Designing a minibinder for a Lentzea anti-sigma factor antagonist

A glycine is the odd one out in this binding site: it has no side chain, and it sits in a loop while the other site residues sit in helices. It belongs to our target, an anti-sigma factor antagonist from Lentzea, or possibly one domain of it.

Target sequence: MRMSEHVPDVPDSVTATEVDGVPVVRVTGEVDEHTVEPIRSALTAQFDRHSPAIVLDLCATTFFGSTGLSVLVESQQRAENQDVVFAVVAPQRAVLRPMAVTGVDRVVHVHQTLPDALAAVRIQLVS

Starting binder, 83 residues: SELEEIEFEIMEDFNKIPEGLDKEERLRLFEEMREKFKDYLPDPRINRLFERFKEILENGDSEIELIFANIAAYEEMMREAAQ

That glycine is the target's Gly103, set in a largely nonpolar patch with Arg97 and Arg106 nearby. The binder meets it with helices 1 and 4. Every structure and binding outcome here comes from computation, and none from measurement. Each mutant is built on and compared with the best design so far, called the template, and swaps always refer to the binder.

1. The first entry is p.Asn15Ala+p.Asp22Ser+p.Glu51Asp+p.Asn70Ser. Predicted verdict: an improved binder. In helix 1, Ala15 gives up the asparagine's contact with target Gly103 and its hydrogen bond to the Val101 backbone, but keeps its own backbone bond to Arg106. In helix 4, binder Ser70 still touches target Thr102, without the old hydrogen bond. Positions 22 and 51 make no lasting contact. Binder Ile17 gains a backbone bond to target Arg106, perhaps because smaller side chains let the loop settle closer. No swap can claim the credit alone, and all four enter the template.

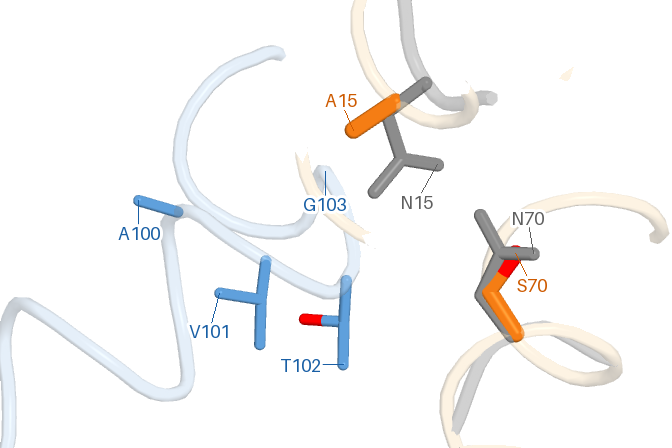
The swaps p.Asn15Ala and p.Asn70Ser beside target Ala100, Val101, Thr102 and Gly103, with old side chains gray, new ones orange and target residues blue. Only one of the repeated predictions is pictured each time, with dashes for its possible hydrogen bonds; a bond that most other predictions lack is treated as absent in the text.

2. When p.Lys38Arg is evaluated for binding, the computed call is neutral. This helix 2 position stays positively charged and engages the target with neither side chain, so little change makes sense. The template keeps lysine.

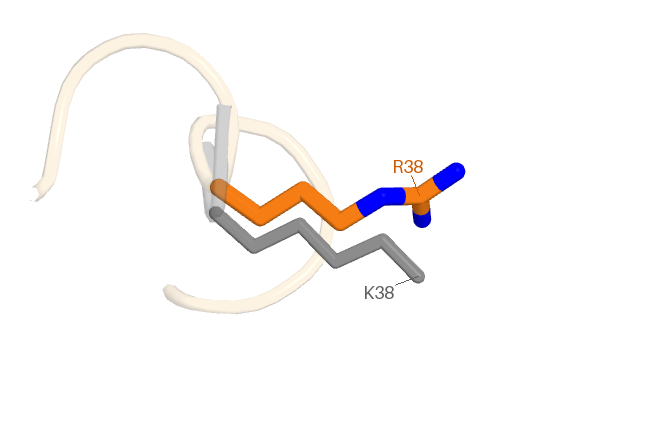
The p.Lys38Arg swap, with no target residue near enough to draw.

3. With p.Glu63Leu, the predicted interaction benefits. In helix 4, the glutamate forms a salt bridge with target Arg106 and touches Val107, whereas leucine rests against both. An arginine has a greasy stalk beneath its charged tip, so nonpolar contact here is plausibly worth more than the ion pair. Binder Ile64 and Phe68 lose touch with target Val73 and Ser70, respectively, but the gain stands and Leu63 joins the template.

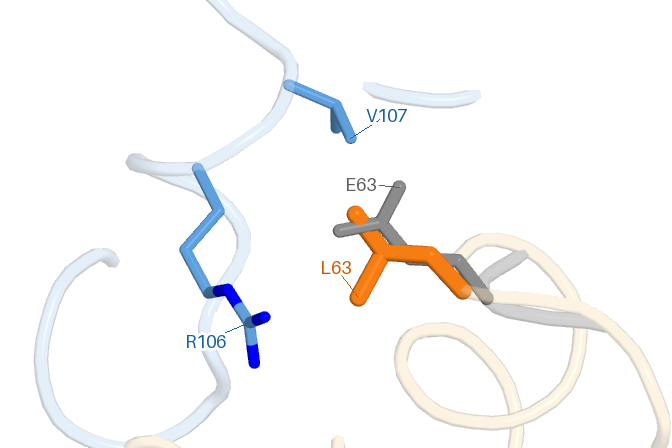
The p.Glu63Leu swap next to target Arg106 and Val107.

4. For p.Met11Phe+p.Leu63Arg+p.Ser70Asn, the modelled verdict is a severely impaired binder. Phe11, in helix 1, touches target Val101 as methionine does. Arg63 bonds to the backbone of target Arg106 but brings two positive charges together, a likely cost. Asn70 restores the hydrogen bond to target Thr102 and binder Phe68 regains target Ser70, while Ile17 loses its bond to Arg106. New hydrogen bonds are no guarantee of progress, and the template stands.

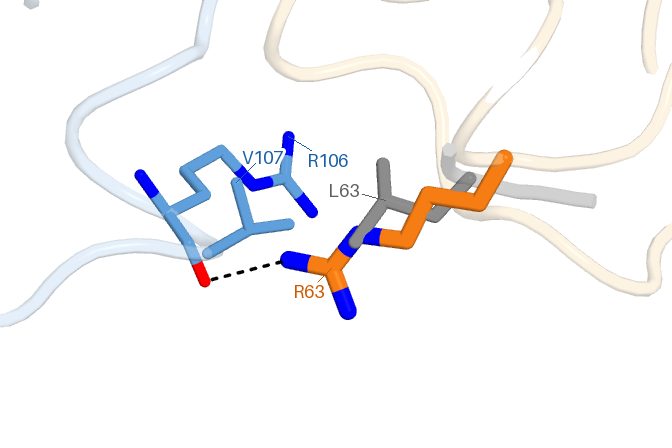
The p.Leu63Arg swap beside target Arg106 and Val107.

5. The predicted call on p.Phe8Gln+p.Ala15Ser+p.Arg45Phe is strongly unfavorable. The binder cannot be placed reliably, so there are no new contacts to read. In the template, Phe8 leans on target Val101, Ala15 bonds through its backbone to Arg106, and Arg45, in helix 3, is off the interface. Making the first two more polar may undermine helix 1's grip, though the third swap could disturb the fold. None is kept.

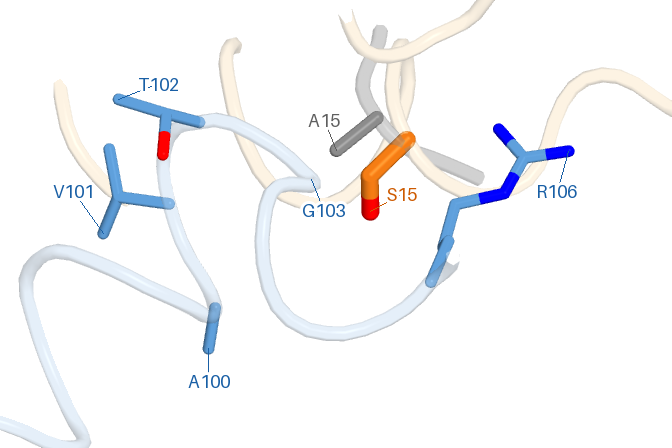
The p.Ala15Ser swap, overlaid on the template's pose, with target Ala100 to Gly103 and Arg106.

6. The interaction of p.Gly60Tyr+p.Ile64Val+p.Glu75Asp with the target is predicted to benefit. Loop position 60 stays clear of the target, and Val64 preserves isoleucine's contact with target Gln77. At position 75 in helix 4, the shorter aspartate adds a hydrogen bond to an existing contact with target Ser66, and binder Phe68 recovers target Ser70. A carboxylate is a natural partner for a serine hydroxyl, but that swap is not tested alone. All three go into the template.

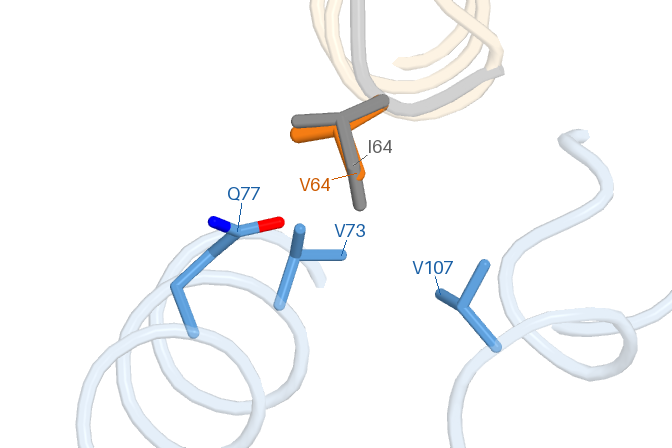
The p.Ile64Val swap among target Val73, Gln77 and Val107.

7. Next comes p.Glu12Tyr, and the computed verdict is an equivalent binder. The helix 1 glutamate pairs with target Arg97 and touches Val101. Tyrosine drops the salt bridge, keeps Val101 and reaches Ala100, so extra packing may offset the lost charge pair. Glu12 stays.

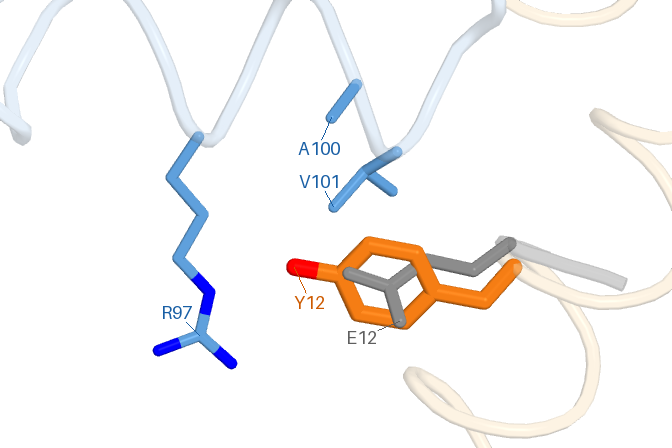
The p.Glu12Tyr swap near target Arg97, Ala100 and Val101.

8. For p.Phe68Met, the predicted call is neutral. The helix 4 ring spans target Ser70, Val73 and Glu74, while methionine retains only Val73. That suggests the nonpolar valine is the more useful partner and the ring's wider reach is dispensable. The template is unchanged.

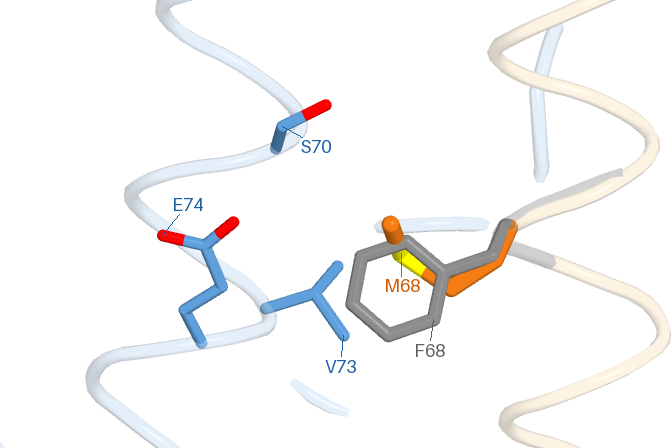
The p.Phe68Met swap facing target Ser70, Val73 and Glu74.

9. With p.Glu5Arg+p.Phe8Trp+p.Glu19Asp+p.Leu63Met, the modelled interaction suffers. Arg5, in helix 1, loses glutamate's faint contact with target Arg97, and loop residue 19 merely grazes Arg106 before and after. Trp8 adds target Arg97 to its Val101 contact, and Met63 adds Arg106 to Val107. These broader contacts do not explain the decline, though a positive charge near Arg97 might contribute. The swaps are dropped.

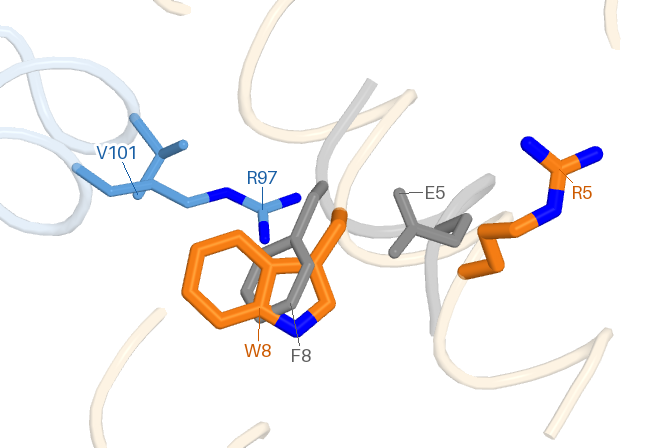
The p.Phe8Trp and p.Glu5Arg swaps with target Arg97 and Val101.

10. The entry for p.Ala15Met+p.Glu19Tyr+p.Phe68Ile reads: predicted impaired binder. Met15 reaches target Thr102 and Gly103, but the backbone bonds from binder positions 15 and 17 to Arg106 both vanish. Tyr19 loses its slight touch on that arginine, and Ile68 holds only target Val73. Since methionine at 68 narrows the contact similarly without harm, the likelier problem is bulk at 15 pushing the backbone away. The template stands.

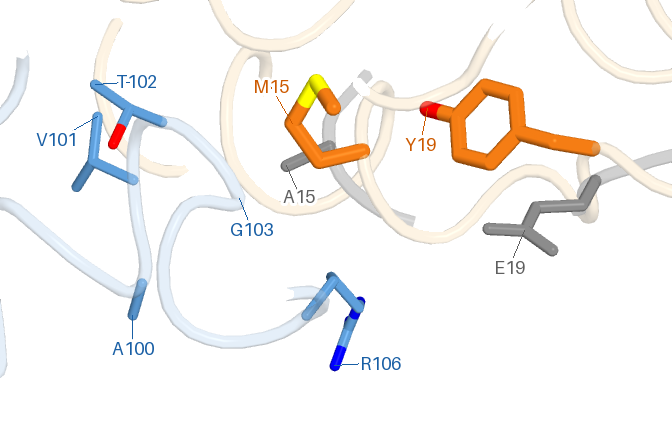
The p.Ala15Met and p.Glu19Tyr swaps with target Ala100 to Gly103 and Arg106.

11. Evaluating p.Glu19Asn+p.Tyr40Asp+p.Ile67Val+p.Phe68Gln gives a neutral prediction. Asn19 still skims target Arg106, and position 40, in helix 2, remains off the interface. In helix 4, Val67 covers target Gly103, Val104 and Val107 as isoleucine does. Gln68 keeps just Val73, and binder Leu63 picks up Arg106. Position 68 apparently tolerates even a polar side chain in this company, but nothing is carried forward.

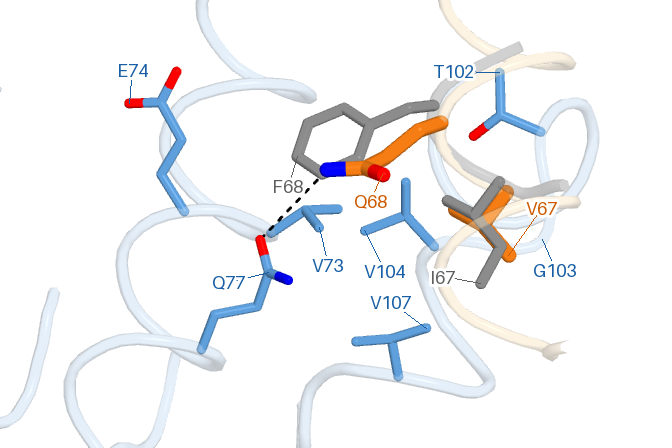
The p.Ile67Val and p.Phe68Gln swaps with target Val73, Glu74, Gln77, Thr102 to Val104 and Val107.

12. The predicted interaction suffers badly with p.Ile17Leu+p.Leu63Trp+p.Ile67Glu+p.Phe68Tyr. Leu17 keeps the backbone bond to target Arg106, and Tyr68 loses only Glu74. Trp63 spreads from target Val107 to Val73, Gln76, Gln77 and Glu80, hydrogen bonding to the last. Glu67 trades target Val107 for Val73 and bonds to the Val104 backbone. It also puts a charge among valines, where the cost of shedding water could outweigh every new contact. The template is retained.

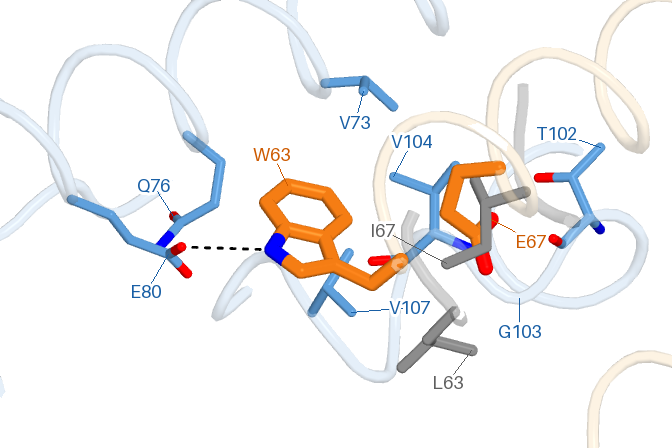
The p.Ile67Glu and p.Leu63Trp swaps with target Val73, Gln76, Glu80, Thr102 to Val104 and Val107.

13. For p.Glu12Asp+p.Glu19Arg+p.Ile67Val+p.Tyr74Phe, the computed verdict is a greatly impaired binder. The shorter Asp12 loses the salt bridge to target Arg97 and hardly reaches Val101. Arg19 brushes target Arg106, now with a like charge, and binder Ile17 loses its bond there. Val67 and Phe74, in helix 4, keep their predecessors' contacts. A loosened hold by helix 1 and its loop is one reading, though the missing tyrosine hydroxyl may matter too. None of this is adopted.

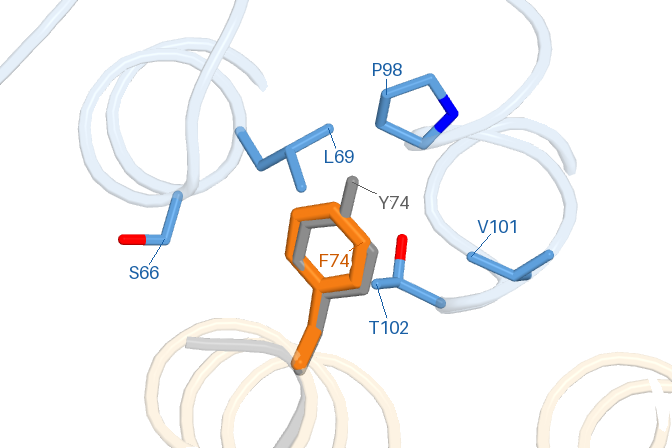
The p.Tyr74Phe swap with target Ser66, Leu69, Pro98, Val101 and Thr102.

14. On p.Tyr74Asp alone, the predicted call is heavily unfavorable, and no trustworthy bound arrangement emerges. The template's tyrosine nestles against target Leu69, Pro98, Val101 and Thr102. A short, charged aspartate presumably leaves this largely nonpolar hollow unfilled and finds no countercharge in it. Tyr74 stays.

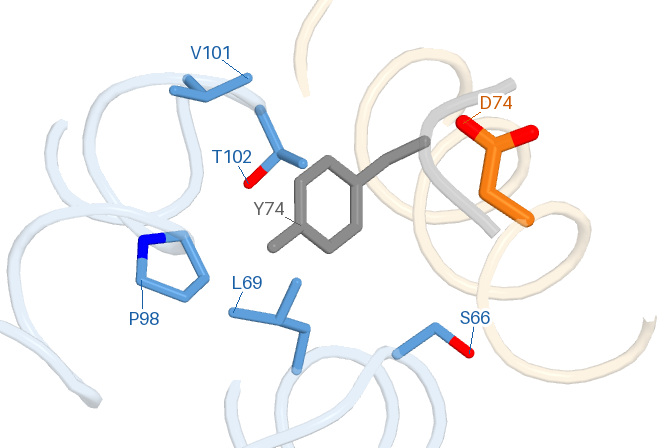
The p.Tyr74Asp swap, overlaid on the template's pose, with target Ser66, Leu69, Pro98, Val101 and Thr102.

15. With p.Glu12Gln+p.Glu19Phe+p.Phe68Pro, the modelled interaction suffers greatly. The binder shifts position: Gln12 leaves target Arg97 and Val101 to graze Leu96 and Gln112, while Phe19 settles against Arg106, Val107 and His109. Pro68 makes no lasting contact, and binder Val64 loses target Gln77. Proline cannot donate a backbone hydrogen bond and may distort helix 4. The template stands.

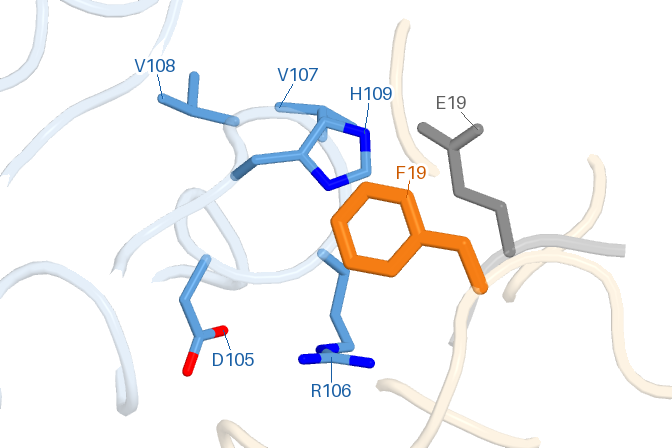
The p.Glu19Phe swap, with the old binder overlaid on the new pose, beside target Asp105 to His109.

16. The entry for p.Glu12Tyr+p.Leu63Asp+p.Ile71Val+p.Tyr74Phe carries a predicted verdict of a much poorer binder. Tyr12 now touches only target Ala100, Asp63 loses Val107, and Phe74 keeps the tyrosine's partners. In helix 4, Val71 holds target Ser66, Leu69 and Thr102 but falls short of Val104. Since p.Glu12Tyr is neutral alone, thinner nonpolar packing at 63 and 71 is a reasonable suspect, though Phe74 is not cleared. The swaps are discarded.

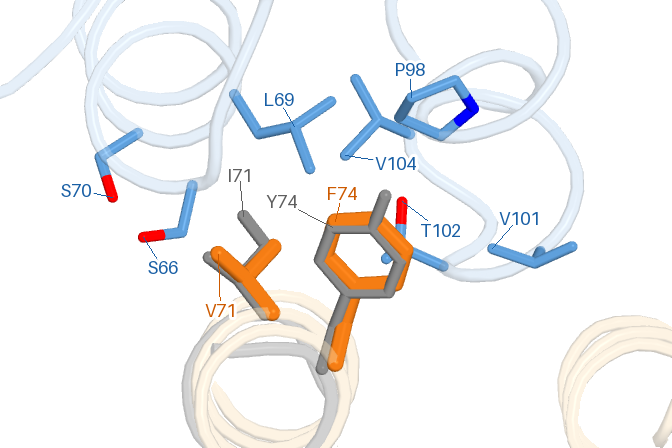
The p.Tyr74Phe and p.Ile71Val swaps with target Ser66, Leu69, Ser70, Pro98, Val101, Thr102 and Val104.

The best design overall is mutant 6, which combines p.Asn15Ala+p.Asp22Ser+p.Glu51Asp+p.Gly60Tyr+p.Glu63Leu+p.Ile64Val+p.Asn70Ser+p.Glu75Asp. It is predicted to bind far better than the starting design, with a confidently modelled interface.

Final sequence: SELEEIEFEIMEDFAKIPEGLSKEERLRLFEEMREKFKDYLPDPRINRLFDRFKEILENYDSLVELIFASIAAYDEMMREAAQ

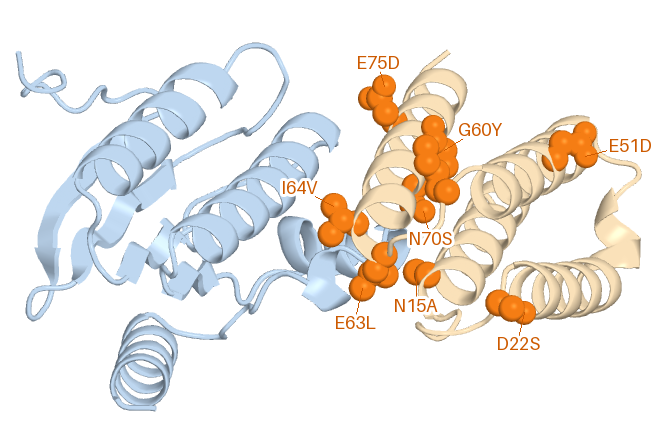
The whole final complex, with the target pale blue, the binder pale orange and side chains that differ from the start as orange spheres.

So what does this target want? The predictions favor a nonpolar face on helix 4: Leu63 against target Val107, isoleucine or perhaps valine at 67 over Gly103 and Val104, Ile71 reaching Leu69 and Val104, and Tyr74 in the hollow by Pro98. Around that core, they favor a small serine at binder position 70, Val64 by target Gln77 and Asp75 bonding to Ser66, although these arrive only alongside other swaps. Binder position 68 is more forgiving, with phenylalanine, methionine and glutamine all reaching target Val73.

On helix 1, the predictions favor Phe8 and Met11 against target Val101, and glutamate or tyrosine at 12. Alanine at 15 appears to leave room for the binder's backbone at 15 and 17 to bond with target Arg106.

They disfavor aspartate at 74 most clearly. With less certainty, since the swaps come in groups, they also argue against introducing charge at 63 or 67, bulk at 15 and proline within helix 4.